The starting design was a 90-residue minibinder that laid its second and third helices against a mostly helical face of an acylphosphatase from Comamonadaceae. Nothing here was measured: structures and outcomes alike were computed.

Target sequence: MDQRDETALQTRLVRVRGRVQGVGYRYACVQQARALGITGWVRNRADDSVEAMLQGNPIQLASMCQWMEHDVPAARVERIDVDEVRPPPPRLDRFEQRPSE

Starting binder sequence: SSKYPTAEEFLRAFIEFIKENDPGLYEKYKESFENLEEAIKMNGFDFDSKEDRKRFLRYTKEAFDELIKEMKDKEKAKEFLKKLKKKLLN

A model of the two together, with the target as the first chain:
């Protein structure tokens, strides 16, 4: 019996620093993530960073992380930190903004 | 009318290469390819702009590298992608 032919899903936690709050960053992340089929969330943090949890396959996540670093309009990203989350958290149904923390 | 393909045409050329040369991999990632096409359309890459051609290559680099890593004939895929990229970098 052939095993499941599923794309391996990953979860990445991303922290983005720079001029990234108050410039439409989170809204843009929601639109891009949804187009890529990524589930998860994005939020502002009290230290002026943006934090995101991204759930998807390596193909989707690769393009999303590159876009978050280089291609968000009006943002100036100075640093991006990406970590794989293990064990993976429960898979969400959508990608949405979460309350700031 | 333009001397460059569109970003969508570039992506489709690579997807068709995968479909022809590694149908199993094509089926594995078929939904991801549809999503990537939509994301590329949403980003609005204008290949008449050199900056947008560079931005597209950066945006897709790791995704294409991941696909090549899984292909049966990695060297043929690398060579094909290199030829596609040459059309954008002058």
């Amino acid at each position: 019996m052939d095993q499941r032919d599923e794309t391996a899903l990953q979860t990445r936690l991303v922290r983005v620093r720079g001029r990234v709050q108050g410039v439409g960053y989170r809204y843009a992340c929601v639109q891009q993530a949804r187009a890529l089929g990524i589930t998860g969330w994005v939020r502002n943090r009290a230290d002026d960073s943006v934090e995101a949890m991204l759930q998807g396959n390596p193909i989707q996540l690769a393009s999303m992380c590159q876009w978050m670093e280089h291609d968000v309009p009006a943002a100036r990203v100075e640093r991006i930190d990406v970590d794989e989350v293990r064990p993976p958290p429960p898979r969400l149904d959508r990608f949405e903004q979460r309350p700031s923390e | 009318s333009s001397k460059y393909p569109t970003a969508e045409e570039f992506l489709r050329a690579f997807i068709e290469f995968i479909k022809e040369n590694d149908p199993g991999l094509y089926e594995k990632y078929k939904e991801s390819f549809e999503n990537l096409e939509e994301a590329i359309k949403m980003n609005g890459f204008d290949f008449d702009s050199k900056e947008d051609r560079k931005r597209f290559l950066r945006y897709t680099k790791e995704a294409f590298d991941e696909l090549i890593k899984e292909m049966k004939d990695k060297e043929k895929a690398k060579e094909f992608l290199k030829k596609l990229k040459k059309k954008l970098l002058n």

Along binder helix 2, Tyr29 and Ser32 met target Asn57, Ala39 rested on target Ala35 and Leu36, and Asn43 hydrogen-bonded to target Gln32 and Trp67. Helix 3 stretched from target Asp71, beside two binder arginines, to target Pro58 and Ile59. Each mutant carried replacements in the incumbent, the best binder design so far.

In p.Tyr59Ser + p.Ala63Ile, the original tyrosine had hydrogen-bonded to target Gln32 and Ser63 and leaned on Trp67, while the alanine had touched target Ile59. As a result of the pair, predicted affinity was neither appreciably gained nor lost, and the incumbent stayed. The binder shifted, its Ser59 bonding to target Asp71 and its Ile63 meeting target Ala62 and Ser63. New salt bridges may have offset contacts lost along helix 2.

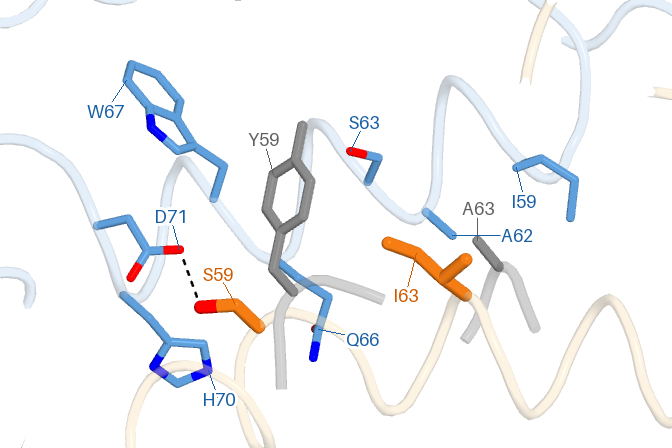
The p.Tyr59Ser + p.Ala63Ile sites with target Ile59, Ser63, Trp67 and Asp71, showing old side chains in gray, new ones in orange and target residues in blue. In every panel, a dashed line is a polar contact in that particular model; the text counts only contacts that most of the models share.

The mutant p.Tyr29Gln + p.Arg58Asn exchanged a ring lying on target Asn57 and Ile59, and an arginine that touched target His70 and paired with Asp71. There was reason to expect much weaker binding. No reliable pose emerged, and the loss could have come from either replacement.

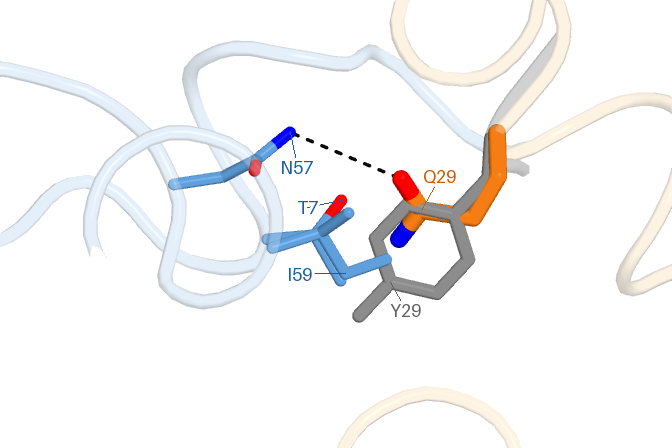
Replacement p.Tyr29Gln beside target Thr7, Asn57 and Ile59.

In p.Glu38Lys + p.Glu62Pro, the first glutamate had grazed target Ala35 and the second had hydrogen-bonded to target Gln66. Between incumbent and mutant, the better predicted binder was the mutant, and both replacements were carried forward. Binder Lys38 remained peripheral, while Pro62 settled against target Ala62 and Gln66. Nonpolar contact or reduced negative charge may have helped, but neither replacement was tested alone.

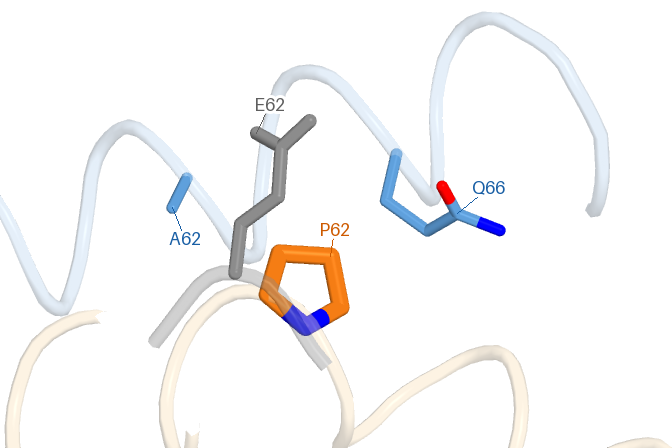
Replacement p.Glu62Pro with target Ala62 and Gln66.

The replacement p.Arg55Met removed a helix 3 charge that by then only brushed target Asp71. The modelled grip was far looser than before. The binder could not be placed with confidence, although attraction to the aspartate perhaps mattered even without close contact.

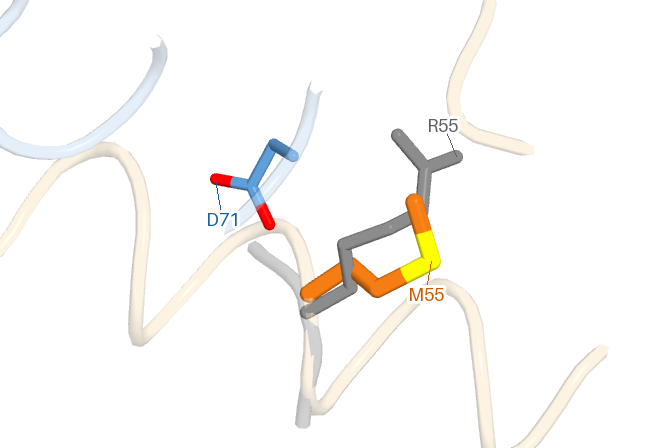
Replacement p.Arg55Met near target Asp71.

With p.Met42Leu, helix 2 gave up a methionine spanning target Gln31, Gln32 and Ala35. Predicted affinity was gained, and this mutant became the incumbent. Leucine retained only the contact with target Gln31, so contacts did not explain the gain; a less flexible hydrophobic chain may have cost less to immobilize.

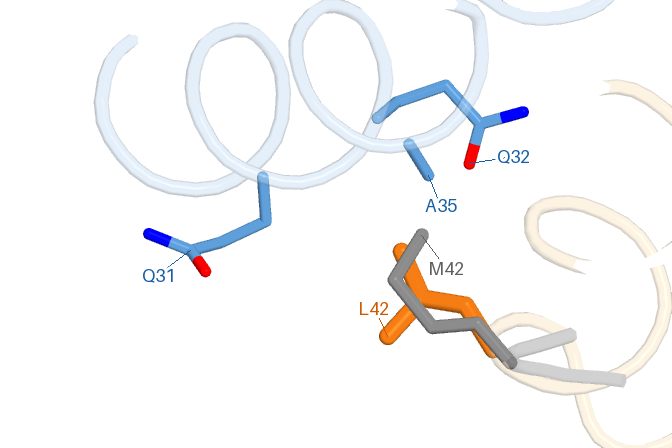
Replacement p.Met42Leu with target Gln31, Gln32 and Ala35.

In p.Asn35Val + p.Leu36Asn, the original asparagine had rested on target Leu36 and hydrogen-bonded to its backbone, while the binder's own Leu36 had skimmed target Leu36 and Ser63. Binding was expected to be much weaker. Valine kept the packing without the bond, and binder Asn36 bonded to target Ser63. Losing the backbone bond, or putting a polar group at a possibly buried position, could have been responsible.

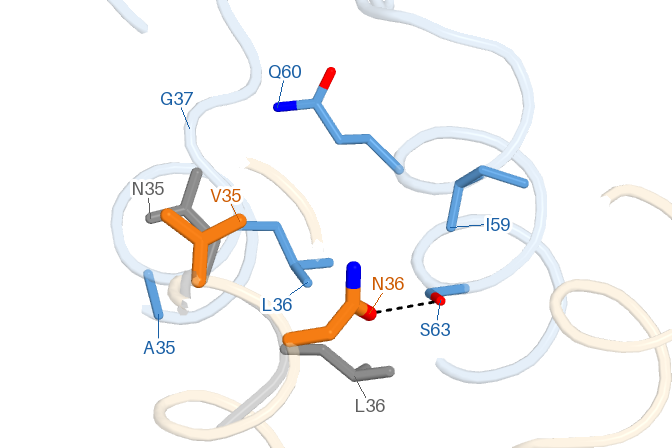
The p.Asn35Val + p.Leu36Asn sites with target Ala35, Leu36 and Ser63.

The mutant p.Ile40Ala shortened a helix 2 side chain that had no persistent contact with the target. Of the two designs, the mutant was predicted to bind better, and it became the incumbent. Alanine made no lasting contact either, but binder Asn35 now reached target Ala35, suggesting an indirect adjustment of the helix.

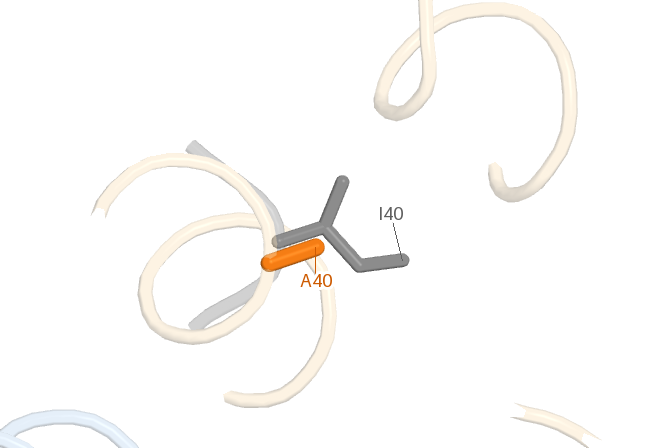
Replacement p.Ile40Ala, with no target residue near enough to draw.

In p.Tyr29His + p.Leu42Ser, the tyrosine had covered target Asn57 and Ile59, and the leucine target Gln31. The computed hold on the target was far looser. Histidine kept only target Ile59, and serine scarcely reached target Gln32. Reduced packing at both ends of helix 2 was a plausible cause, with each share unknown.

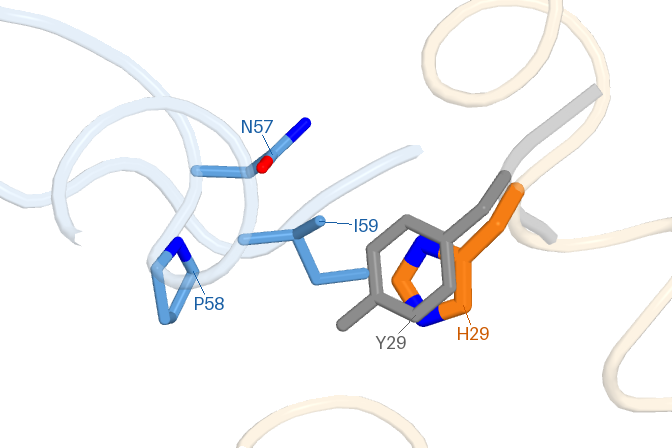
Replacement p.Tyr29His beside target Asn57, Pro58 and Ile59.

The replacement p.Asn35Leu removed the amide that touched target Ala35 and Leu36 and bonded to the latter's backbone. Affinity was lost in the prediction. Leucine still lay against target Leu36 but could not donate a hydrogen bond, suggesting that nonpolar contact alone was a poor substitute.

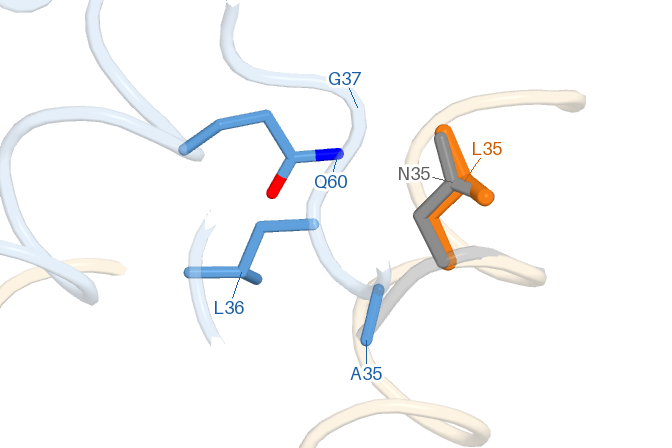
Replacement p.Asn35Leu with target Ala35, Leu36 and Gly37.

In p.Lys28Glu + p.Arg58Gln, the lysine had lacked a regular partner, and the arginine had made a backbone hydrogen bond with target Gln66. There were grounds to expect weaker binding. Glutamine preserved that bond, while glutamate came just within reach of target Asp5 and Thr7. A more negative binder may have been less welcome near the target's acidic groups.

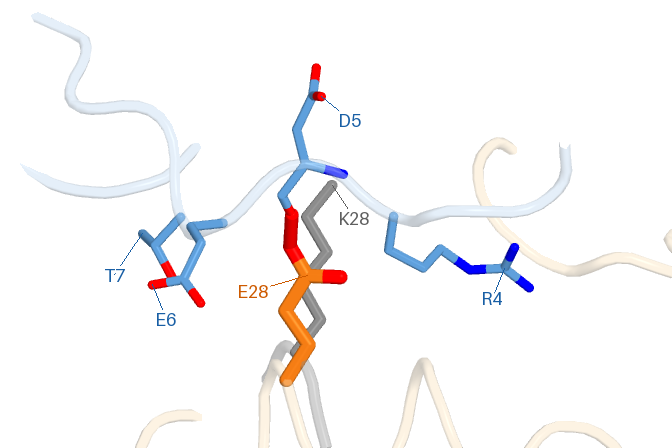
Replacement p.Lys28Glu near target Arg4, Asp5, Glu6 and Thr7.

The mutant p.Asn35Asp + p.Asn43Glu replaced two amides, one bonded to the backbone of target Leu36, the other to target Gln32 and Trp67. The better predicted binder was by far the incumbent. The mutant had no dependable pose; one possible reason was that carboxylates cannot donate hydrogen bonds and are costly to strip of water.

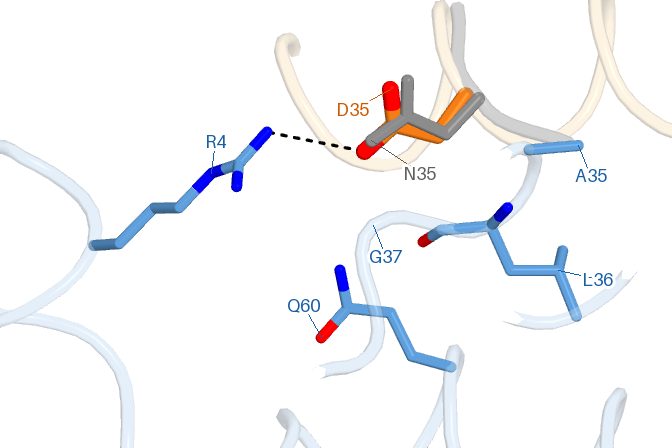
Replacement p.Asn35Asp with target Ala35, Leu36 and Gly37.

With p.Glu66Asn, helix 3 exchanged a glutamate lying along target Pro58 and Ile59. The predicted grip was looser than before. Asparagine only grazed those residues and target Ala62, so glutamate's longer carbon chain had probably supplied useful reach.

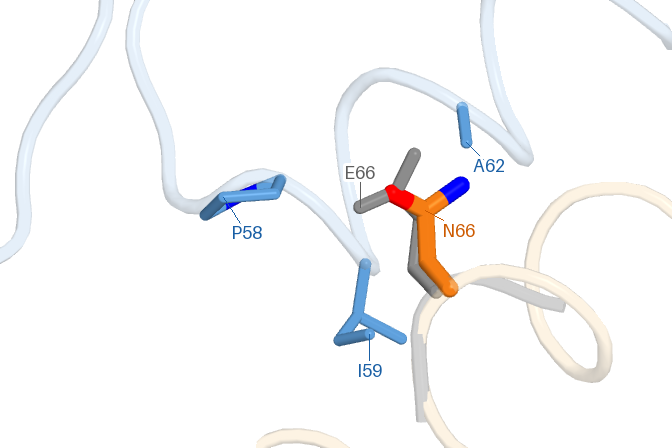
Replacement p.Glu66Asn beside target Pro58, Ile59 and Ala62.

The replacement p.Tyr59Arg changed the residue that bonded to target Gln32 and leaned on Trp67. Much predicted affinity was lost as a result. Arginine still touched the tryptophan and formed a salt bridge with target Asp71, but dropped the glutamine bond. Since serine had been tolerated in a shifted double mutant, the cost of confining a large charged group may have mattered more than the missing ring.

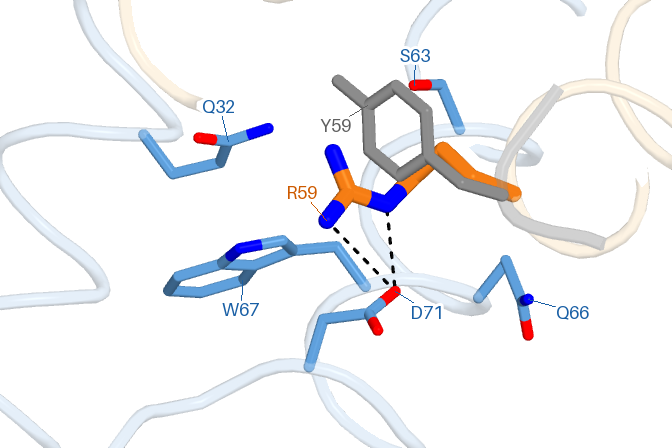
Replacement p.Tyr59Arg among target Gln32, Trp67 and Asp71.

The mutant p.Leu67Tyr enlarged a helix 3 residue resting on target Ile59. There was reason to expect far weaker binding. Tyrosine kept the same partner, leaving the size of the loss unexplained, though its bulk may have disturbed the seating of the helices.

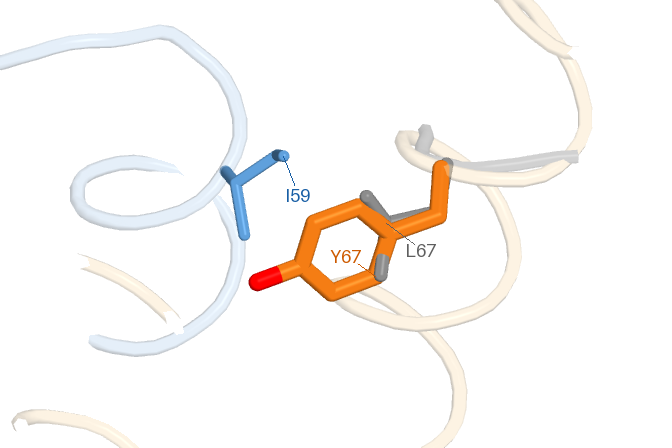
Replacement p.Leu67Tyr against target Ile59.

In p.Leu42Lys, the outgoing leucine had touched target Gln31. Of the pair, the incumbent was the better binder in the model. Lysine hydrogen-bonded to target Gln32 and touched Ala35, yet these contacts apparently did not repay the cost of restraining and partly desolvating a flexible, charged chain.

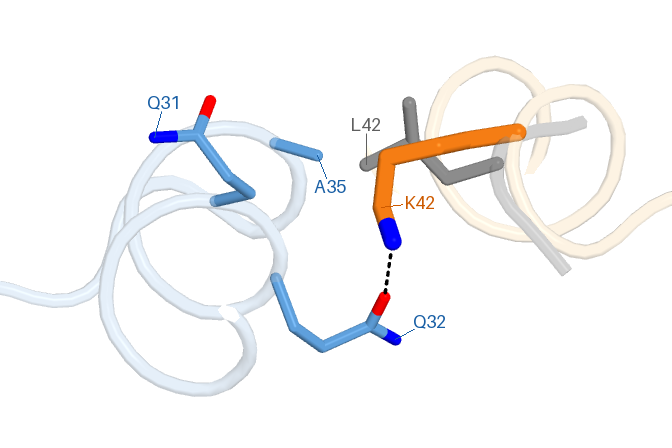
Replacement p.Leu42Lys with target Gln31, Gln32 and Ala35.

The replacement p.Pro62Leu altered the residue seated on target Ala62 and Gln66. The modelled grip was scarcely tighter or looser, and proline stayed. Leucine met the same partners, suggesting that the site accepted nonpolar contact without requiring proline's ring.

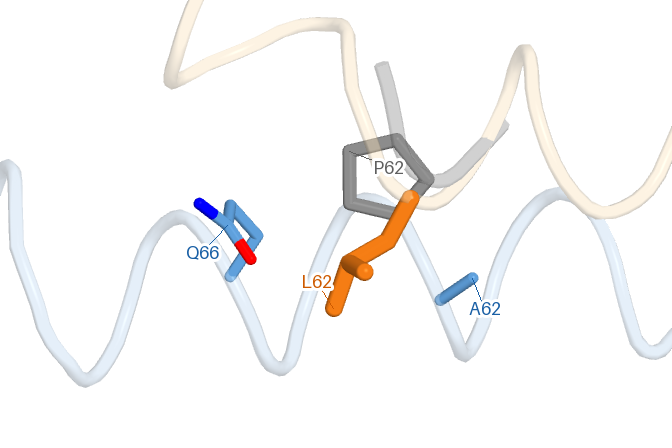
Replacement p.Pro62Leu beside target Ala62 and Gln66.

The best design overall was p.Glu38Lys + p.Ile40Ala + p.Met42Leu + p.Glu62Pro. It was predicted to bind far better than the start, through a confidently modelled interface in which binder Arg55 formed a salt bridge with target Asp71.

Final binder sequence: SSKYPTAEEFLRAFIEFIKENDPGLYEKYKESFENLEKAAKLNGFDFDSKEDRKRFLRYTKPAFDELIKEMKDKEKAKEFLKKLKKKLLN

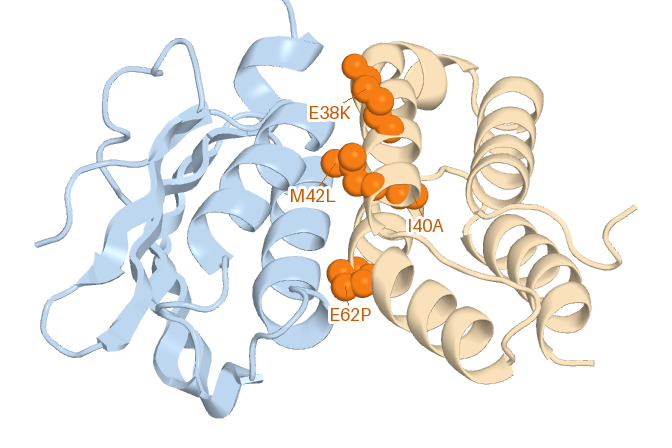
The whole final complex, with the target pale blue, the binder pale orange and side chains differing from the start as orange spheres.

The predictions favored neutral hydrogen-bonding groups at the center of the interface: binder Asn35 for the backbone of target Leu36, and binder Asn43 and Tyr59 for target Gln32 and Trp67. Around target Ile59 they favored the ring of binder Tyr29, the reach of Glu66 and the moderate bulk of Leu67, although binder Tyr29 and Asn43 were only ever changed alongside other residues. Elsewhere on the binder they preferred leucine at 42, a small alanine at 40, proline or leucine at 62, and a positive Arg55 facing target Asp71. They disfavored charge at binder positions 42 and 59, nonpolar substitutes at 35, a bulky ring at 67 and the combinations that added acidic groups. A new hydrogen bond or salt bridge did not by itself ensure better predicted binding.